Researcher: The target is a pyridoxal-phosphate dependent enzyme from Streptosporangiaceae, possibly one domain of it: MTPDYVVTGAGTGATSATLGQWIRTHEVRCRVVVADPENSAYFPGWTLDVPDYATGMPSRIEGAGRPRVEPGFRGDLVDLVVPVPDAASVAAARRLREVTGLPVGGSSGTALWATLELIDRMRARGETGTVVSLIGDAADRHLTTVHADAWATERGLDPARHTSRLREVFGPVGG

The starting design is a 71-residue minibinder: SLTVSITIVIDDDDDGNSSIIIHITISPPGSPPVFVDVDDDDDDEVEDPTIPLRLDGDVVPVPVRVIIRRR

Modelled complex:
Amino acid sequence: MTPDYVVTGAGTGATSATLGQWIRTHEVRCRVVVADPENSAYFPGWTLDVPDYATGMPSRIEGAGRPRVEPGFRGDLVDLVVPVPDAASVAAARRLREVTGLPVGGSSGTALWATLELIDRMRARGETGTVVSLIGDAADRHLTTVHADAWATERGLDPARHTSRLREVFGPVGG
Amino acid sequence: SLTVSITIVIDDDDDGNSSIIIHITISPPGSPPVFVDVDDDDDDEVEDPTIPLRLDGDVVPVPVRVIIRRR
Repeated sequence: MTPDYVVTGAGTGATSATLGQWIRTHEVRCRVVVADPENSAYFPGWTLDVPDYATGMPSRIEGAGRPRVEPGFRGDLVDLVVPVPDAASVAAARRLREVTGLPVGGSSGTALWATLELIDRMRARGETGTVVSLIGDAADRHLTTVHADAWATERGLDPARHTSRLREVFGPVGG
Repeated sequence: SLTVSITIVIDDDDDGNSSIIIHITISPPGSPPVFVDVDDDDDDEVEDPTIPLRLDGDVVPVPVRVIIRRR
């Protein structure tokens, strides 16, 4: 079954472009949502319709977002871009690990946070339907980055600021 | 309020890498939980724990199904 929304991050932009083109070609009722970490160019570039928008700030989230809109990103094929604070991405990745046992990356947290934002908006407007979120890969290499307090502290990230919101959506594991 | 049902699908490969896709269904109030069916005829390792989750600040279990697939 085709979902009403698909959520994905954007690195090169290839995934969202491929999904968006397929949707247009097959006239499918599905909206493409891009989860974009803070300081990435995709949210402001998409919002302002500036196809070579560039930021002056480095990204702290590996695997998603870019400092300049890449040529492969097709903003005309994206229905919504959700900006995500880096600390929220870290908190969401840690929460997903608590739920699944898997050490997902920061870009996975970015996707999850954006998905929860989308769900909140759908519920606020009384919209039923289906959402598919492409969370991405888990790997042990993430244990020394987004799942490590020292790494987060070194980058000025305070994921605790977002923990209460995640607990409002995801409850404590094991009850 | 609307009912939220979550299916977390985990695909494990032979190299120990895992990929995750989350499916969410938002249903009318009072609806039974809706989970994505695993229609892969080779799926022998389905785990279906109910994980208590909160949405919108209420302490209400959100039904979550976790499916682990091996290739």

Where do they meet?

Modeller: The binder's second strand pairs, backbone to backbone, with the target strand from G129 to A138. Its isoleucines reach hydrophobic target residues including L102, I119 and I135, while binder D56 forms a salt bridge with target R123. All structures and binding outcomes here are computed, not measured.

Researcher: The first trial is I22D+T25G+I26V+L55A. Does it bind worse than the start?

Modeller: Yes, far worse by prediction, with no reliable pose. Binder I22, I26 and L55 originally contact hydrophobic target residues, and T25 meets target T130. A charge beside target I135, smaller side chains and a flexible glycine could each hurt.

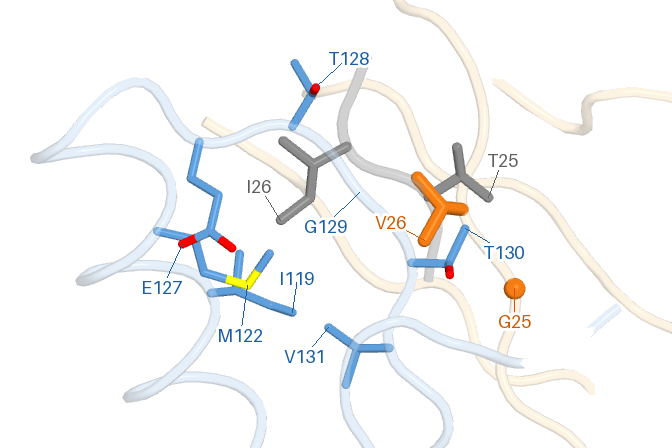
I26V and T25G overlaid on the earlier pose near target I119, M122 and T130, with old side chains gray, new ones orange and target residues blue. Here and below, any dashes link polar atoms that lie close in one sampled model; only those that persist from model to model count as bonds in the text.

Researcher: Does I6V+I10T+R54Y+G57A strengthen or weaken the complex?

Modeller: It weakens the predicted complex greatly, leaving its arrangement uncertain. Beforehand, I6 rests on target F170, I10 on T100 and L102, and R54 on E168. Reduced hydrophobic contact is plausible, but no replacement is isolated.

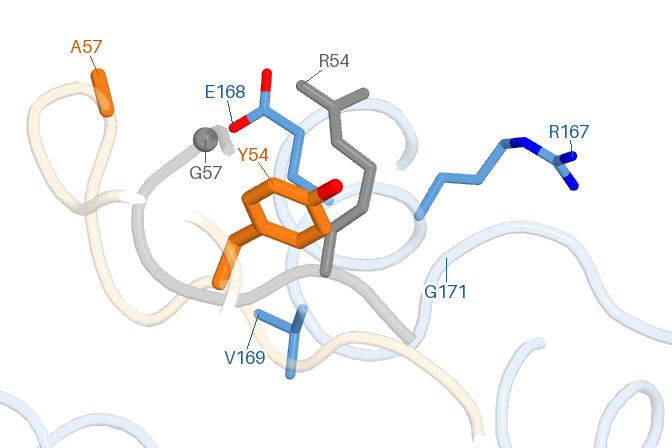
R54Y and G57A with target E168, V169 and G171.

Researcher: Is L2Y+I8K an improvement or a regression?

Modeller: A large predicted regression, again without a dependable pose. Tyrosine may crowd the place L2 occupies by target G126, or lysine may bring charge into the packing between I8 and target T100.

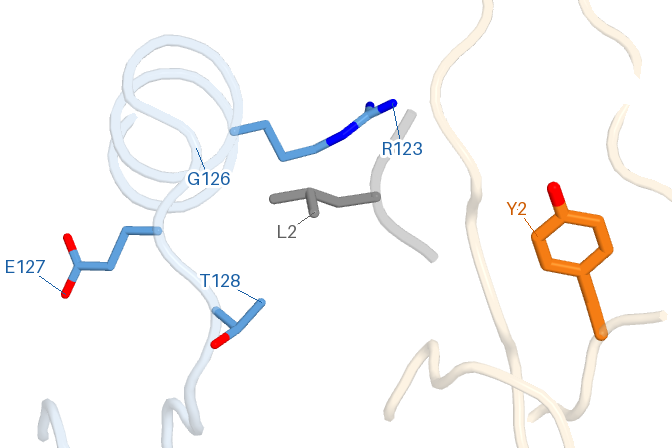
L2Y overlaid on the earlier pose near target R123, G126 and T128.

Researcher: Does I20P+R54I tend to improve or spoil binding?

Modeller: It spoils predicted binding badly, and no trustworthy pose emerges. I20 makes backbone hydrogen bonds with target I135 and G136. Proline lacks the amide hydrogen and probably disrupts that pairing, though R54I may contribute.

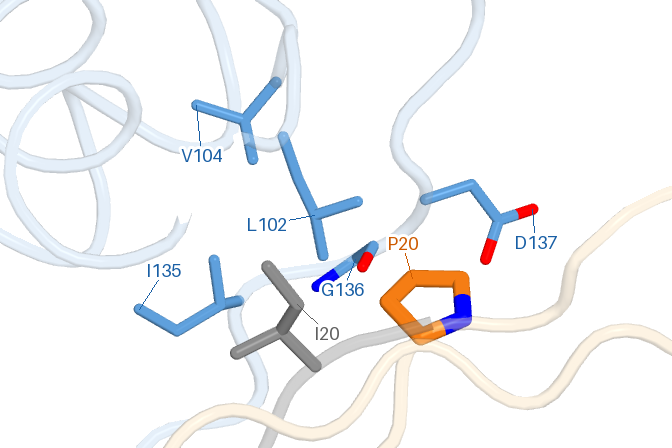
I20P overlaid on the earlier pose near target L102, I135 and G136.

Researcher: Where does I26L+V59L stand against the start?

Modeller: Ahead in the predictions, so it becomes the current lead. L26 keeps the isoleucine's contacts with target I119, M122 and T128 and adds R123, perhaps because leucine branches farther from the backbone. L59 newly reaches target E168, so either replacement could be responsible.

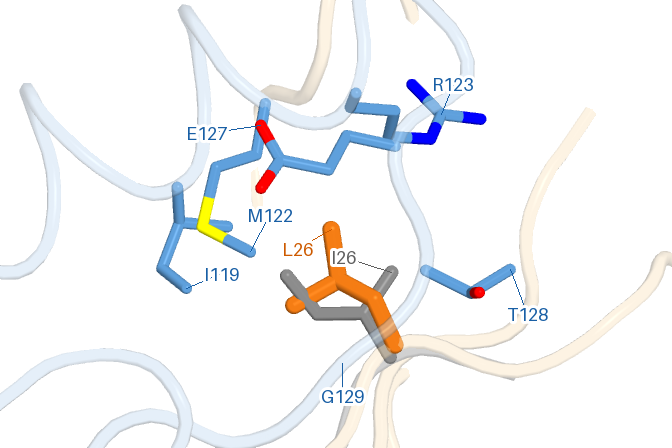
I26L among target I119, M122, R123 and T128.

Researcher: Is the current lead a worse binder after D58E+V66I?

Modeller: No, it is predicted to bind better, and both are kept. D58 has no lasting contact, whereas E58 forms a salt bridge with target R123. I66 only grazes target V99, so glutamate's extra reach is the likelier, though unproven, explanation. Binder D56 also gains a backbone hydrogen bond to target D120.

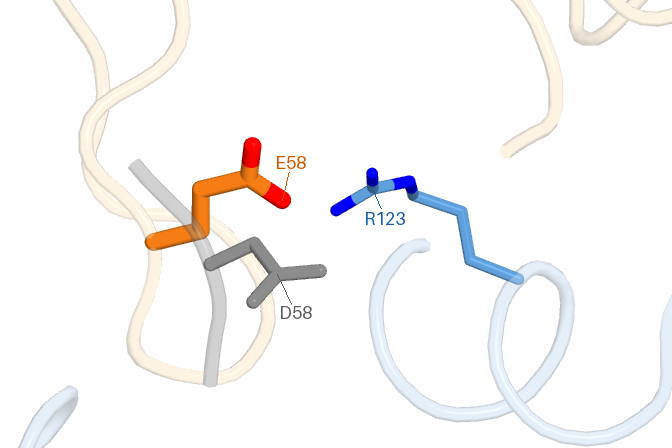
D58E beside target R123.

Researcher: Does I21V+I22L+L55Q+G57R strengthen or weaken the complex?

Modeller: It weakens the modelled complex. The pose shifts, position 22 loses target L96, and Q55 gives up the leucine's packing and backbone hydrogen bond with target R123. Those losses may explain it, since V21 still meets target L134 and position 57 remains unengaged.

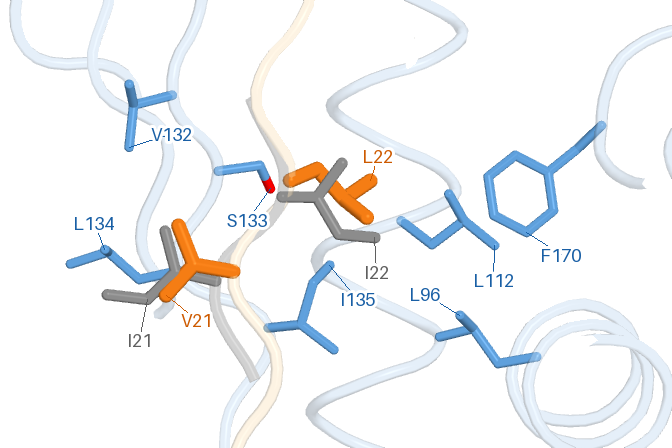
I22L and I21V with target L96, S133, L134 and I135.

Researcher: Is H23F+S27T+P49K+V60I an improvement or a regression?

Modeller: A predicted improvement, and all four enter the current lead. H23 contacts only target V132, while the more hydrophobic F23 spreads across M1, T130 and V132. K49 adds a hydrogen bond to the backbone of target V99, and binder T25 gains one to T130. Positions 27 and 60 stay peripheral, but the credit cannot be divided.

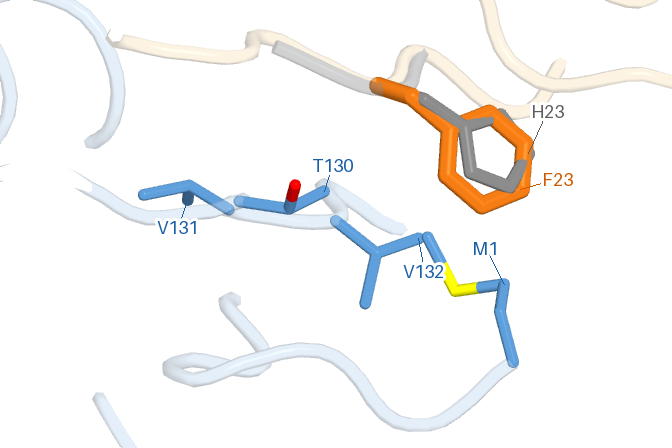
H23F with target M1, T130 and V132.

Researcher: Does I21V+E47V tend to improve or spoil binding?

Modeller: Seemingly neither, by prediction, so the current lead stays. Position 21 just brushes target V132 to L134 with either side chain, and position 47 has no steady partner, so little appears to be at stake.

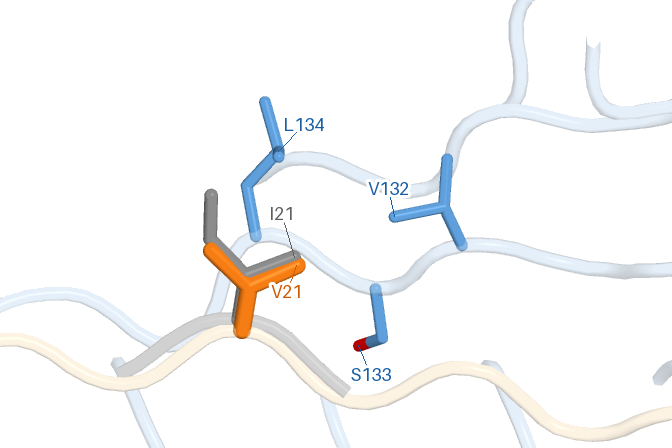
I21V beside target V132, S133 and L134.

Researcher: Where does L2M+I20T stand against the current lead?

Modeller: Behind it in predicted binding. M2 adds contact with target R123, but T20 loses the packing on target L102 and I135 and the backbone bond to G136. Binder S18 also loses its bond to target A138. Threonine is probably too small and polar for this patch.

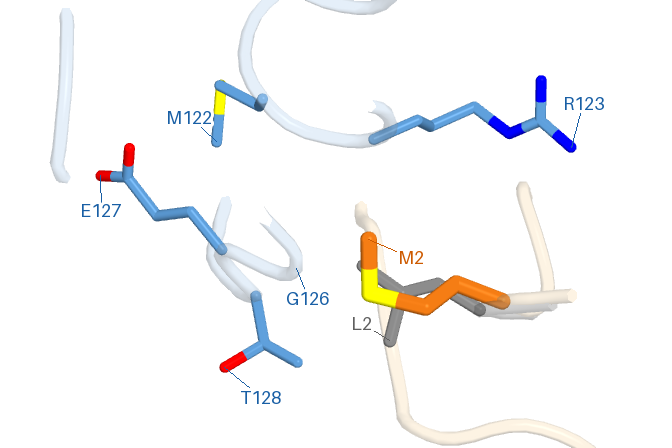
L2M near target R123, G126, E127 and T128.

Researcher: Is binding worse after I22V+I51W?

Modeller: No, it is predicted to be about the same, and neither is kept. V22 retains target I135 but loses L96. Meanwhile W51 extends beyond target V99 to R95, L96 and L112. The large ring may compensate for the smaller valine, or both may be neutral.

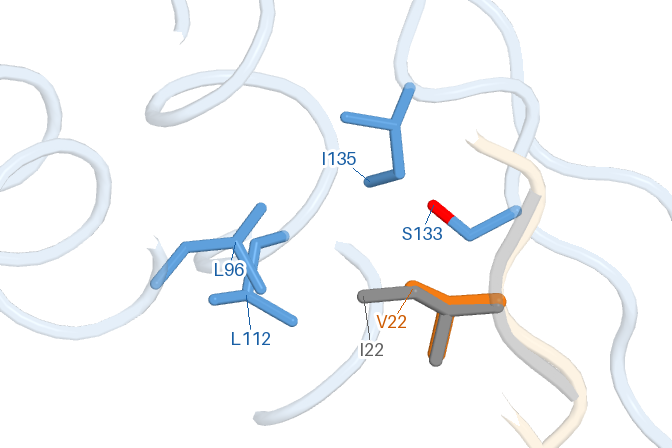
I22V with target L96, L112, S133 and I135.

Researcher: Does I22F+T25N strengthen or weaken the complex?

Modeller: It weakens the predicted complex. F22 adds target L112 and F170, and N25 keeps the hydrogen bond to T130. However, binder I8, I24 and I51 lose target T100, T115 and V99 respectively. The ring may gain its contacts by displacing its neighbours.

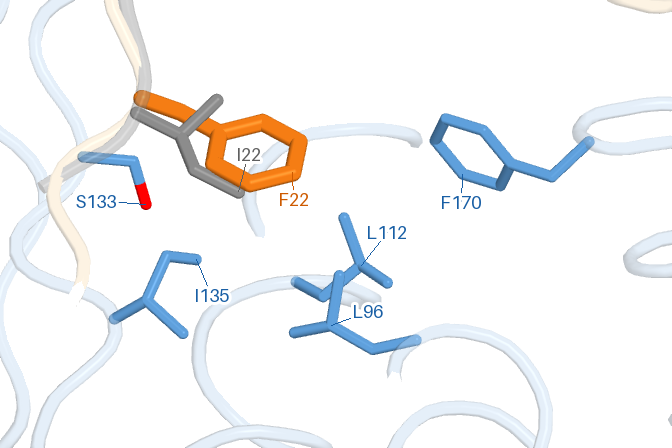
I22F among target L96, L112, I135 and F170.

Researcher: Is S18V+I20K an improvement or a regression?

Modeller: A computed regression. K20 trades target L102 for V104 and loses the backbone bond to G136, while V18 loses the bond to target A138. Charge in this hydrophobic patch may loosen the end of the strand, though valine could share the blame.

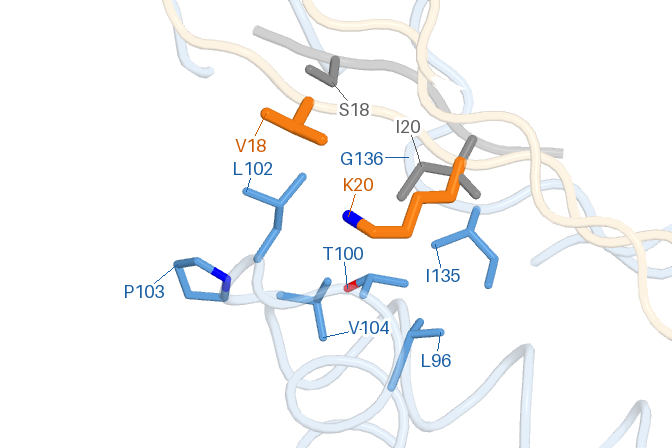
I20K and S18V near target L102, V104, I135 and G136.

Researcher: Does L53N+D56Y tend to improve or spoil binding?

Modeller: It spoils predicted binding severely. L53 only skims target L116, whereas N53 contacts E168 and hydrogen-bonds to the V169 backbone. Y56 loses the bond to target D120. That loss, or putting a polar residue at 53, may matter, but the contacts hardly explain so large a drop.

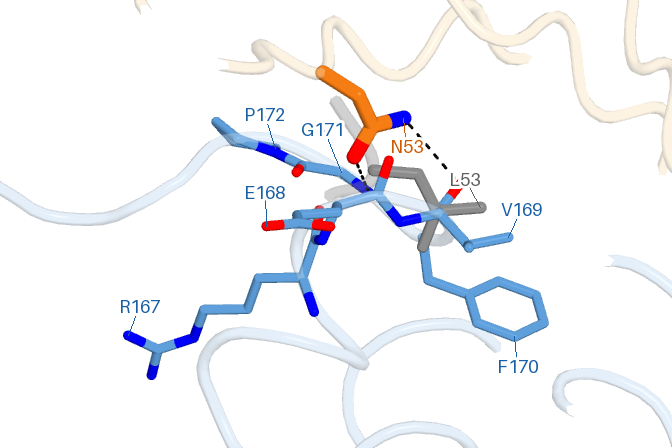
L53N near target E168, V169 and F170, with the old binder overlaid on the new pose.

Researcher: Where does S1Y+I20W stand against the current lead?

Modeller: Far behind, by prediction. Y1 settles against target R123 and W20 touches more residues than isoleucine does, yet the backbone bonds from position 20 to target G136 and from S18 to A138 disappear. Tryptophan's bulk probably pries the strands apart there.

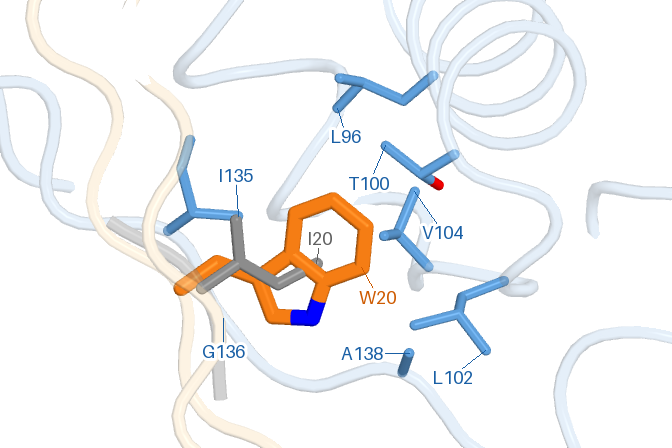
I20W among target T100, L102, V104, I135 and A138.

Researcher: Is binding worse after S18G+L26F?

Modeller: Yes, it is predicted to be much worse. G18 keeps its backbone bond but loses target L102. F26 retains the leucine's partners, while binder I22, I24 and T25 lose target L96, T115 and T130 respectively. The ring may displace the strand, or glycine may loosen it.

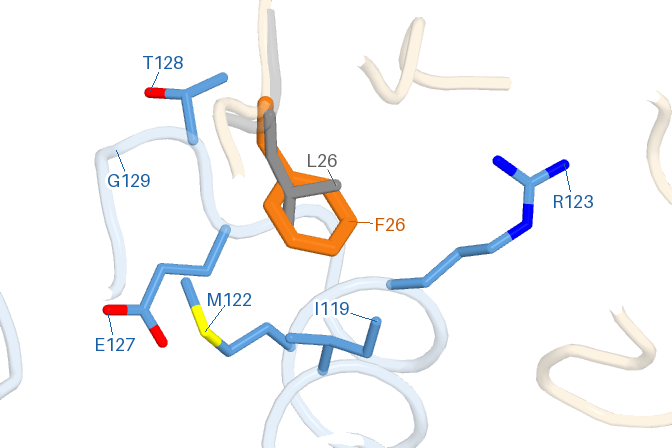
L26F among target I119, M122, R123 and T128.

Researcher: Does P52I+L55P strengthen or weaken the complex?

Modeller: It weakens the modelled complex sharply. I52 gains a backbone bond with target G171, but P55 loses the leucine's contact with target I119 and its backbone hydrogen bond to R123. Proline at 55 plausibly distorts the binder's third strand.

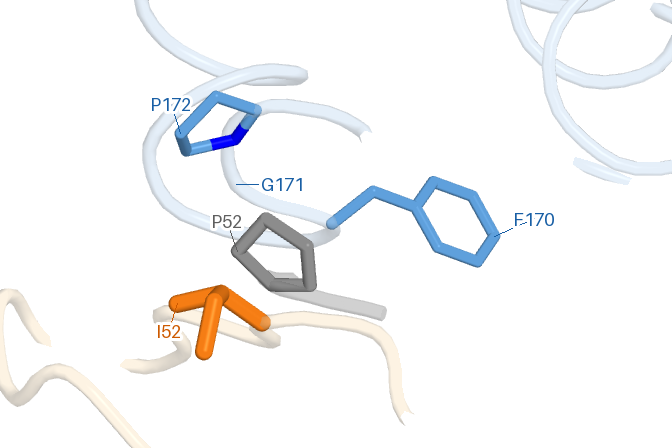
P52I beside target F170, G171 and P172.

Researcher: Which design is best overall?

Modeller: The one carrying I26L+V59L, D58E+V66I and H23F+S27T+P49K+V60I, with a confidently modelled interface and far better predicted binding than the start: SLTVSITIVIDDDDDGNSSIIIFITLTPPGSPPVFVDVDDDDDDEVEDKTIPLRLDGELIPVPVRIIIRRR

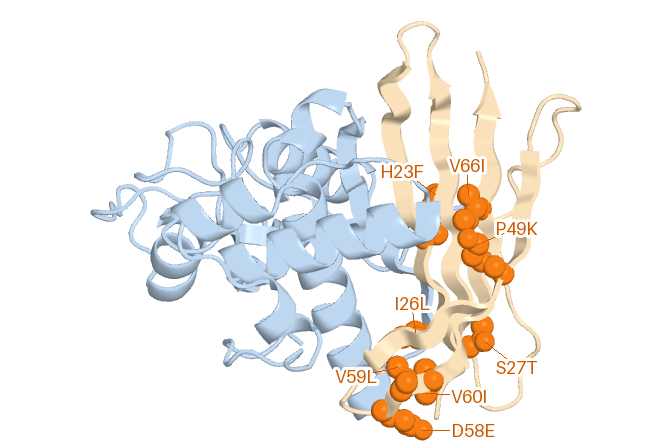
The final complex, with the target pale blue, the binder pale orange and side chains that differ from the start as orange spheres.

Researcher: What does this target want from a binder?

Modeller: The predictions favor unbroken pairing of binder positions 18 to 26 with the target strand, supported by medium-sized aliphatic side chains: I20 against target L102 and I135, I22 against L96 and I135, I24 against T115 and I119, and L26 against I119 and M122. The favored design also has serine at 18, an aromatic ring at 23 over target V132, and hydrogen bonds from T25 and K49. On the target helix bearing D120 and R123, it keeps binder L55 and D56. E58 arrives with a gain, although its salt bridge is not a steady feature of the final model.

Since replacements come in groups, individual effects remain inferences. Still, the predictions argue against proline at 20 or 55, glycine in the pairing strand, polar or charged side chains at 20, 22 or 55, and large rings at 20, 22 or 26. Extra contacts appear to be a poor trade when they cost backbone pairing or neighbouring packing.